Engineer: The surface this binder covers is a mostly helical patch, part hydrophobic and part charged, on the biofilm regulation phosphoprotein SiaC from an uncultured Tolumonas species.

The target sequence, possibly one domain of the protein, is: MDHLFISATTSSPAVSFNAETGVLQMTGESYPENTFEFYHPIIHWVKEYLNTAAGKVTLQLEMPYLNTGSIKCLMDIFDLLEDAHENGQTVEVIWRYHQGNSRAQDTAEEFSEDLTFPFLIEAVACE

The starting minibinder, 63 residues long, is: SEADEIAELLTELFRYFMREGHDSEEFRELFDELFEELKDVTDDEEVYRLMFSFFKRVRRLRA

In silico complex, binder last:
Amino acid sequence: MDHLFISATTSSPAVSFNAETGVLQMTGESYPENTFEFYHPIIHWVKEYLNTAAGKVTLQLEMPYLNTGSIKCLMDIFDLLEDAHENGQTVEVIWRYHQGNSRAQDTAEEFSEDLTFPFLIEAVACE
Amino acid sequence: SEADEIAELLTELFRYFMREGHDSEEFRELFDELFEELKDVTDDEEVYRLMFSFFKRVRRLRA
Repeated sequence: MDHLFISATTSSPAVSFNAETGVLQMTGESYPENTFEFYHPIIHWVKEYLNTAAGKVTLQLEMPYLNTGSIKCLMDIFDLLEDAHENGQTVEVIWRYHQGNSRAQDTAEEFSEDLTFPFLIEAVACE
Repeated sequence: SEADEIAELLTELFRYFMREGHDSEEFRELFDELFEELKDVTDDEEVYRLMFSFFKRVRRLRA
């Protein structure tokens, strides 16, 4: 299965999903002009990957701001991980937020409330 | 305006949910409730919180 790479823009995150290692990364602010069009290939990739992956899957997120459509799309991705977890797959999320960005921290806490797999929320230094 | 931006957001979300197959009476009631909650809101943080709550409630309909 091929890796997924999307370059960052000012309004959309960088995406680097490595099918060999199971390390999936998204970094940057997310308010794309057409949010559901941006996330459609990302969600499709995750669905396909979770059907075939044998090892641990780690989703690493550093997303200082998300528009409402991006929140919905990330919830869909987390639901896919939850389904995989319920089927016995080892999955986790590592959410990194810059210290002082209480909105990003609060967002991560809201995402994690109904999920049963490890959802780690880590503060990182600004810059 | 802020009201126009919220209306556009709700229209886009409604279409997205319809494409995902959400057409139950329960979903439509939750969406109508969201609309009522948002009509007087001017604070972006409160919009964010209300939308998050709505998404979680819709998730629970599928569980």

How do they meet?

Analyst: All structures and binding changes here are computed predictions, not measurements. The binder's first helix lies against target F36, T68 and K72. Its third helix sets F52 and F55 against target I71 and M75, while binder K56, R59 and R60 pair with the target's acidic D79, E110, E113 and D114.

Engineer: Would three binder replacements, E to Y at position 12, Y to Q at 48 and R to K at 59, make binding worse or better?

Analyst: Neither, by prediction, so the start remains our baseline, the best design so far. Position 12 still touches target F36, and 59 still pairs with target D79. Q48 trades tyrosine's contacts with target T107 for hydrogen bonds to target R103 and the L66 backbone. The individual effects could be small or could cancel.

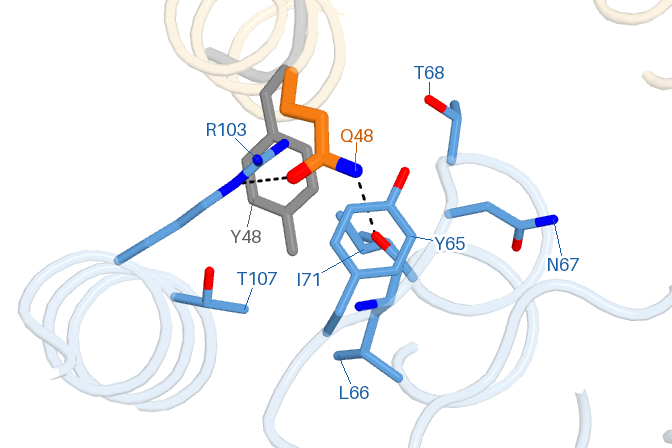
Y to Q at position 48, with the old side chain gray, the new one orange, and target residues including L66, I71, R103 and T107 blue. Each close-up shows one of several predicted models, with close polar atoms joined by dashes; the discussion ignores those that don't recur across predictions.

Engineer: Does L to V at position 9, with Y to M at 16, compromise binding?

Analyst: No, it's a predicted improvement, and both carry forward. V9 only grazes target T68, where leucine rests against it. M16 stays on target K72 but gives up tyrosine's contact with target F36 and hydrogen bond to D76. Binder Y48 gains a hydrogen bond to the target's L66 backbone, so the smaller residues may let the binder settle differently. Neither earns the credit alone.

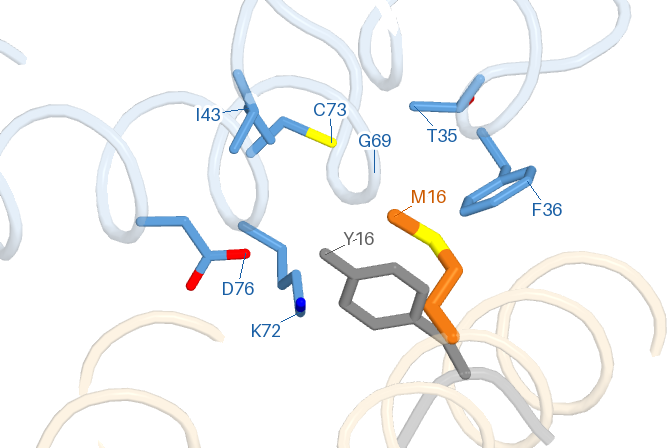
Y to M at position 16, with target F36, K72 and D76.

Engineer: Is the design with E to L at position 20 and R to N at 62 stronger or weaker than the baseline?

Analyst: Far weaker, as modelled, and it is dropped. In the baseline, binder E20 forms a salt bridge with target K72, near the like-charged D76, and binder R62 just brushes target D79. The new design has no reliable placement, so its contacts cannot be read. Losing the salt bridge is one possible cause.

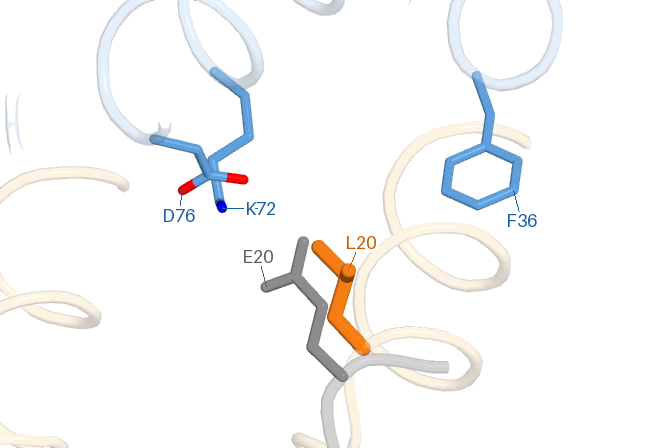
E to L at position 20, with target F36, K72 and D76.

Engineer: Say what Y to Q at position 48 does by itself.

Analyst: It tightens the predicted interaction and joins the baseline. Both side chains touch target I71 and hydrogen-bond to the L66 backbone, but glutamine also hydrogen-bonds to target R103, which tyrosine only leans on. Binder E45 now reaches that arginine too. An amide, able to donate and accept hydrogen bonds, seems to suit this polar spot.

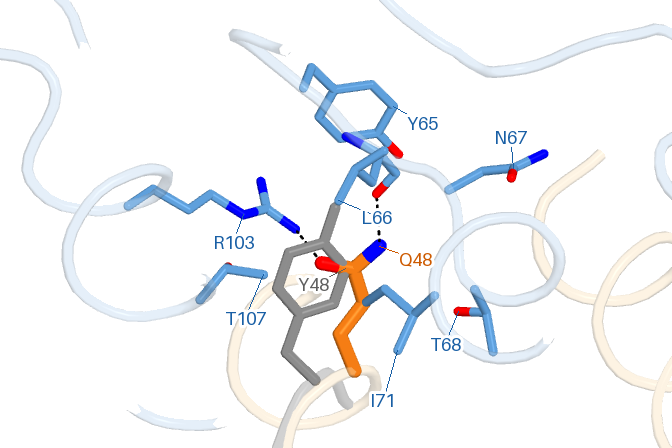
Y to Q at position 48, with target L66, I71 and R103.

Engineer: Hypothetically, would L to D at position 13 make binding worse or better?

Analyst: Neither, in the prediction, so leucine stays. Aspartate keeps the contact with target K72 and adds a salt bridge to it. The cost of stripping water from a carboxylate may offset that gain.

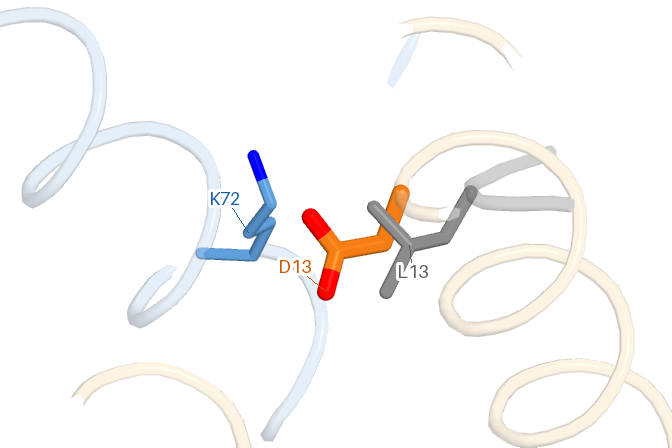
L to D at position 13, with target K72.

Engineer: Does E to Y at position 12, alone, compromise binding?

Analyst: No, computed binding improves, and Y12 is kept. Either residue lies against target F36, but an aromatic ring is plausibly the better partner for phenylalanine. Y12 and Q48 thus each help when added singly. In the first design, K59 or the different background may mask their benefit.

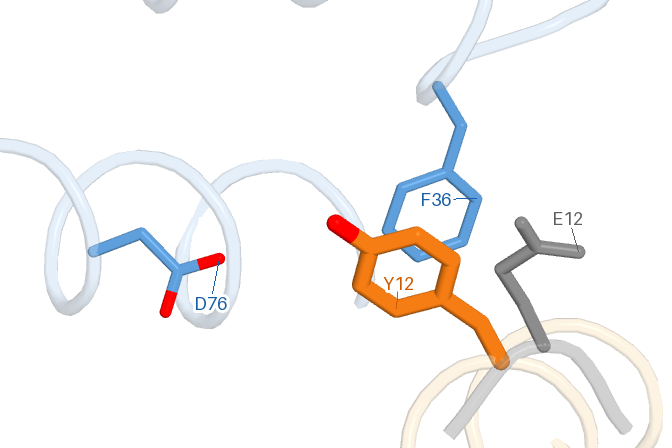
E to Y at position 12, with target F36 and D76.

Engineer: Is the design with F to L at position 52 a stronger or weaker binder?

Analyst: It's predicted to be about on par, and F52 remains. Leucine reaches the same target residues, I71, E110 and F111, which suggests that hydrophobic bulk matters more here than aromaticity.

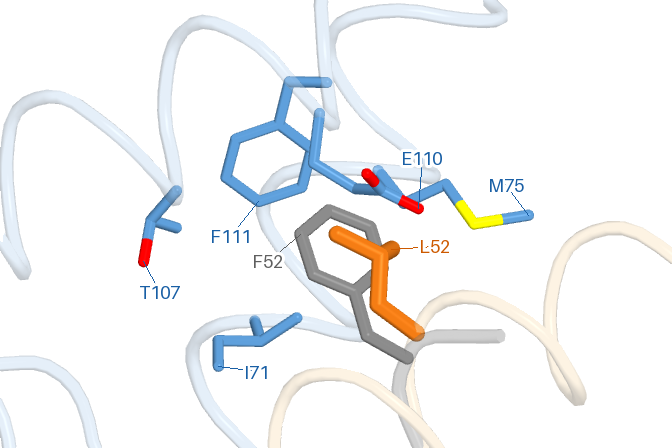
F to L at position 52, with target I71, M75, E110 and F111.

Engineer: Tell me what D to T at position 43, D to E at 44 and R to K at 49 do together.

Analyst: They tighten the modelled interaction, and all enter the baseline. Binder D44 hardly reaches target R103, whereas E44, one carbon longer, forms a salt bridge with it and both touches and hydrogen-bonds to target Y65. Positions 43 and 49 make no lasting target contact before or after. That points to E44, though its effect isn't isolated.

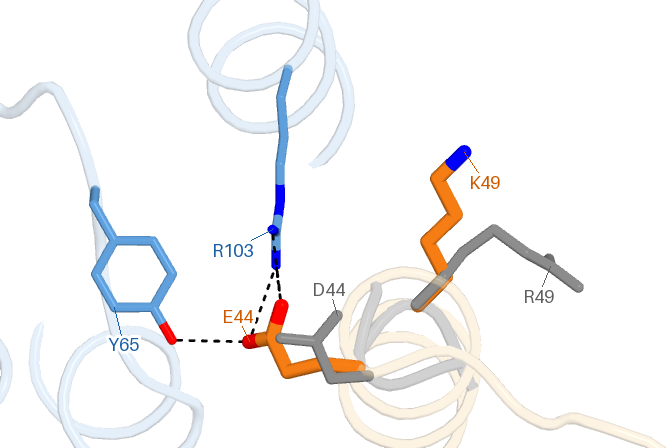
D to E at position 44 and R to K at 49, with target Y65 and R103.

Engineer: Would E to Y at position 5 make this binder worse or better?

Analyst: Worse, by prediction, so E5 stays. The glutamate hydrogen-bonds to target N67 and the backbone of T68 and G69. Tyrosine instead lies against target R103 in a shifted pose, and binder E8, V9 and Y12 leave target F36. Carboxylates suit the exposed backbone amides at the start of a helix, so E5 may help position the binder.

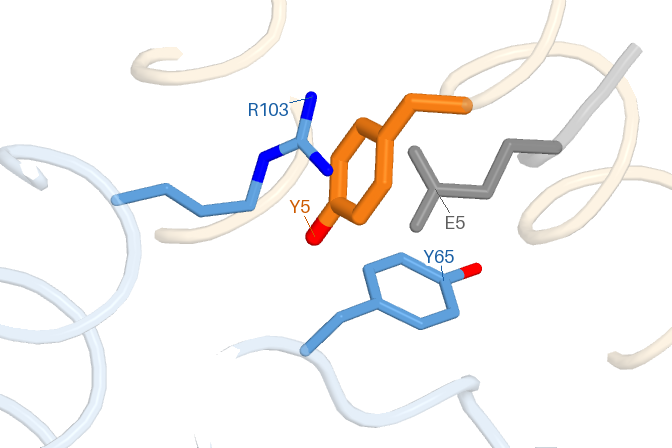
E to Y at position 5, with the old binder overlaid on the new pose beside target Y65 and R103.

Engineer: Does Y to N at position 12 compromise binding relative to the baseline?

Analyst: Yes, the predicted loss is large, and tyrosine is retained. Asparagine loses target F36 and finds no stable partner. The binder shifts, and its E5 loses hydrogen bonds to target N67 and the T68 backbone. A short polar side chain probably cannot cover the target's ring as tyrosine does, or even as the longer glutamate does.

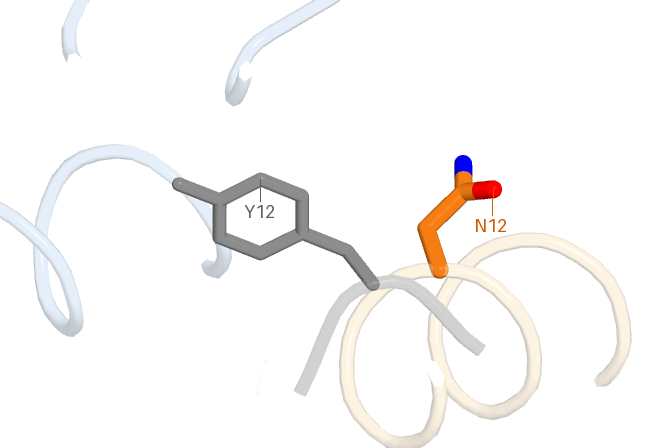
Y to N at position 12, with the old binder overlaid on the new pose.

Engineer: With E to I at position 8 and R to I at 59, is the binder stronger or weaker?

Analyst: Much weaker, as computed, so neither is kept. Position 8 touches target F36 either way. Binder R59 lies on target M75 and forms salt bridges with D79 and D114, while isoleucine only skims target M75 and D79. Removing a long, positive side chain from an acidic patch is the likelier cause, but I8 may contribute.

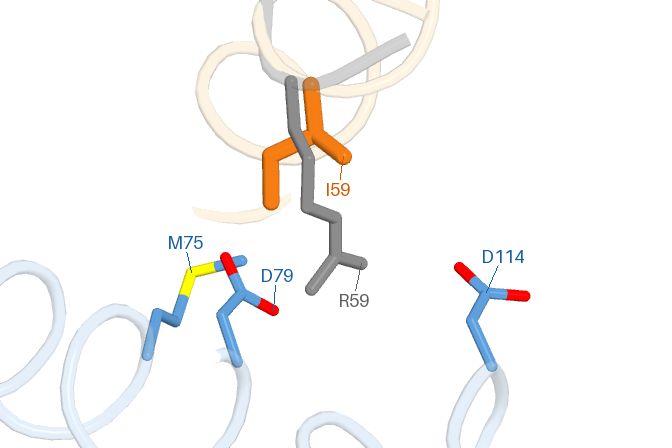
R to I at position 59, with target M75, D79 and D114.

Engineer: Say what M to E at position 16 does to the interaction.

Analyst: It's predicted to tighten it, giving a new baseline. By this stage M16 has no consistent target contact. Glutamate forms a salt bridge with target K72, apparently outweighing repulsion from the target's nearby D76. Binder I6 also comes to rest on target T68 as binder E5 stops packing there.

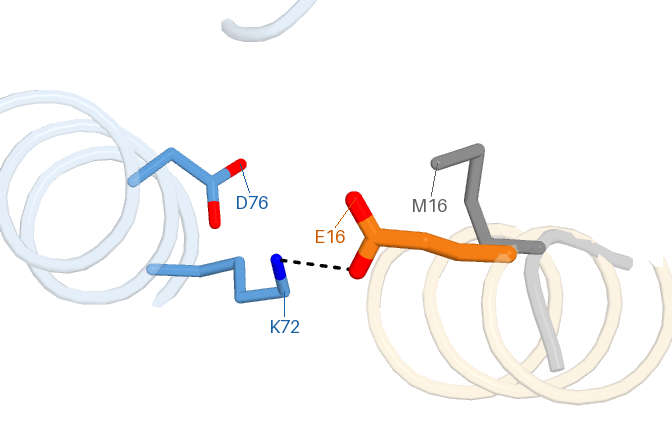
M to E at position 16, with target K72 and D76.

Engineer: Would I to A at position 6 leave binding worse or better?

Analyst: Far worse in the model, so I6 stays. Alanine still touches target T68, but binder E16 loses its salt bridge to target K72, and binder E44 its hydrogen bond to target Y65. The local contact doesn't explain so large a drop. Isoleucine's bulk may hold the helices in position for those distant pairings.

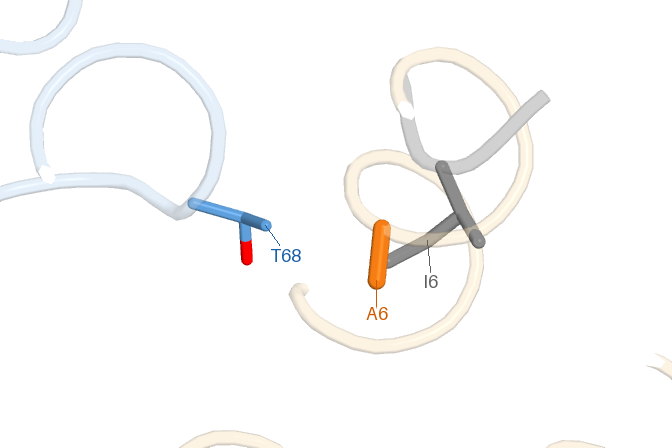
I to A at position 6, with target T68.

Engineer: Does E to Q at position 44, with F to Y at 52, compromise binding?

Analyst: Yes, predicted binding suffers, and the baseline stands. Q44 keeps the hydrogen bond to target Y65 but loses the packing there and the salt bridge to target R103. Y52 retains phenylalanine's contacts and adds hydrogen bonds to the backbone of target E110 and F111, while binder R60 loses its pairing with target D114. The lost salt bridges may outweigh the added bonds, though either replacement could be responsible.

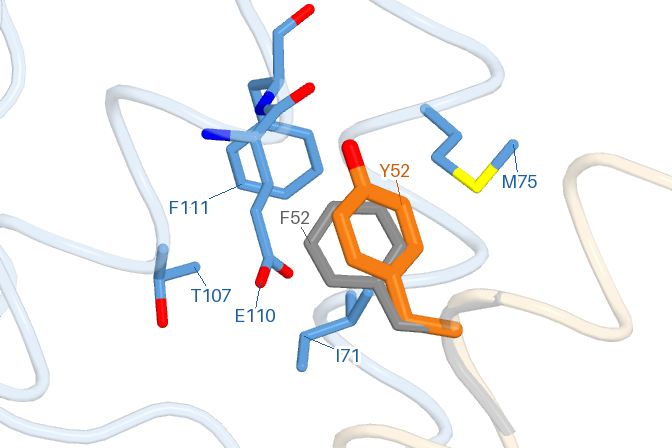
F to Y at position 52, with target I71, M75, E110 and F111.

Engineer: Is the design with R to L at position 28 stronger or weaker?

Analyst: Neither; it's expected to roughly match the baseline and isn't adopted. This position is in the binder's second helix, where neither side chain keeps in touch with the target.

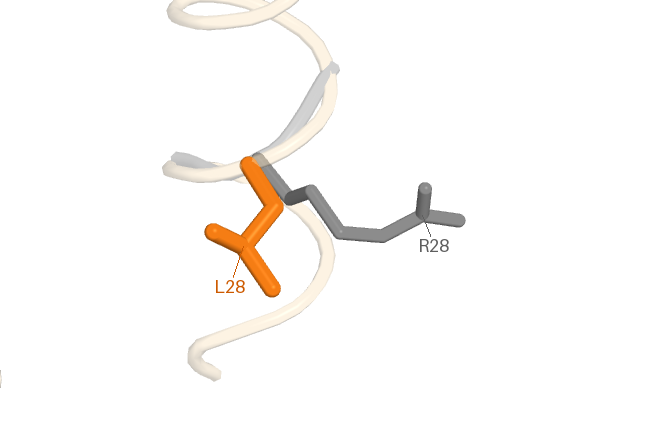
R to L at binder position 28.

Engineer: What does H to K at position 22 do to the interaction?

Analyst: It loosens the computed interaction, so histidine remains. Neither residue engages the target steadily from this loop. Binder E5 gains packing against target T68, which doesn't account for the decline.

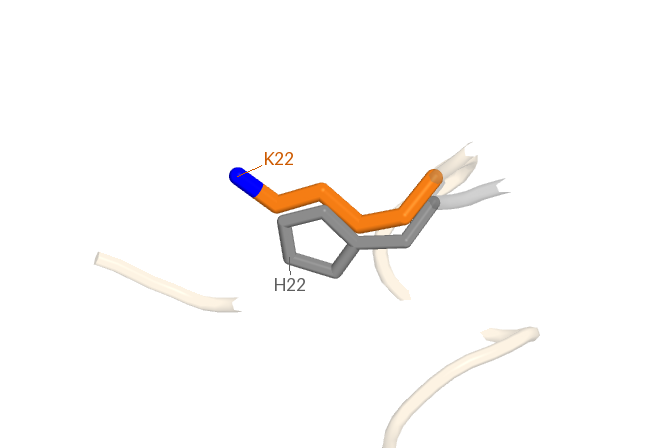
H to K at binder position 22.

Engineer: Hypothetically, would E to P at position 25 make binding worse or better?

Analyst: Worse, by prediction, and E25 stays. Neither residue has a stable target contact, so the interface offers no explanation. Proline restricts the backbone and might disturb the binder's second helix, where it sits.

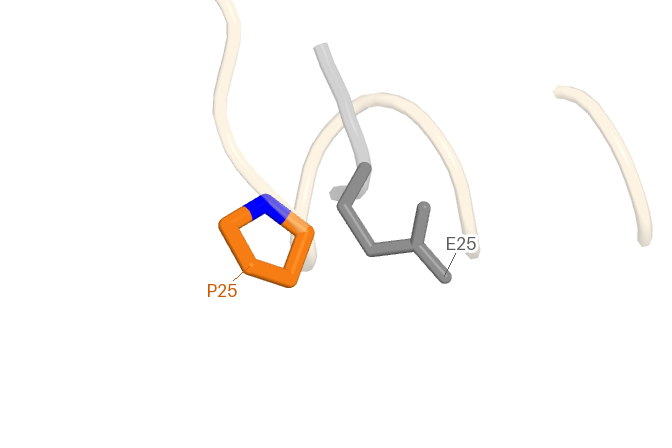
E to P at binder position 25.

Engineer: Which design is best overall?

Analyst: The one that adds V9, Y12, E16, T43, E44, Q48 and K49 to the starting binder. It is predicted to bind far better than the start, with a confidently modelled interface.

Its sequence is: SEADEIAEVLTYLFREFMREGHDSEEFRELFDELFEELKDVTTEEEVQKLMFSFFKRVRRLRA

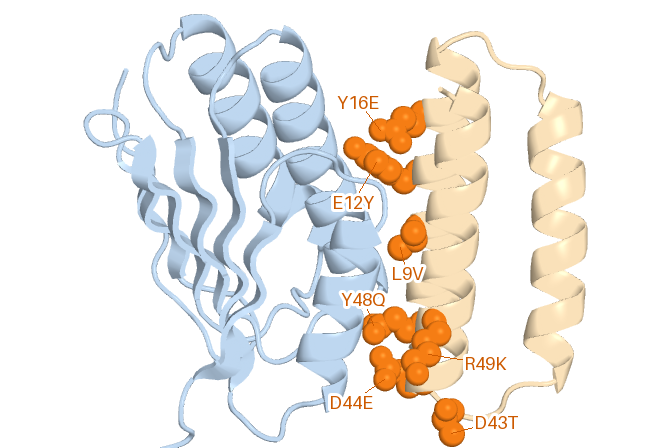
The whole final complex, with the target pale blue, the binder pale orange and side chains that differ from the start as orange spheres.

Engineer: What does this target want from a binder?

Analyst: The predictions favor a hydrophobic center with matched polar groups around it. On the first helix, that means bulky I6 on target T68, and V9 and aromatic Y12 on target F36. On the third, binder F52 and F55 cover target I71 and M75, with leucine tolerated at 52.

Around that center, they favor glutamate at 16 for target K72, glutamate at 44 for target Y65 and R103, and glutamine at 48 for target R103 and the L66 backbone. Positive side chains at binder 56, 59 and 60 face the target's acidic patch.

They disfavor alanine at 6, asparagine at 12 and tyrosine at 5. Designs that remove the charge at 20, 44 or 59 also fare worse, though each carries a second replacement. Lysine at 22 and proline at 25 are best avoided too, since even positions off the interface can lower predicted binding.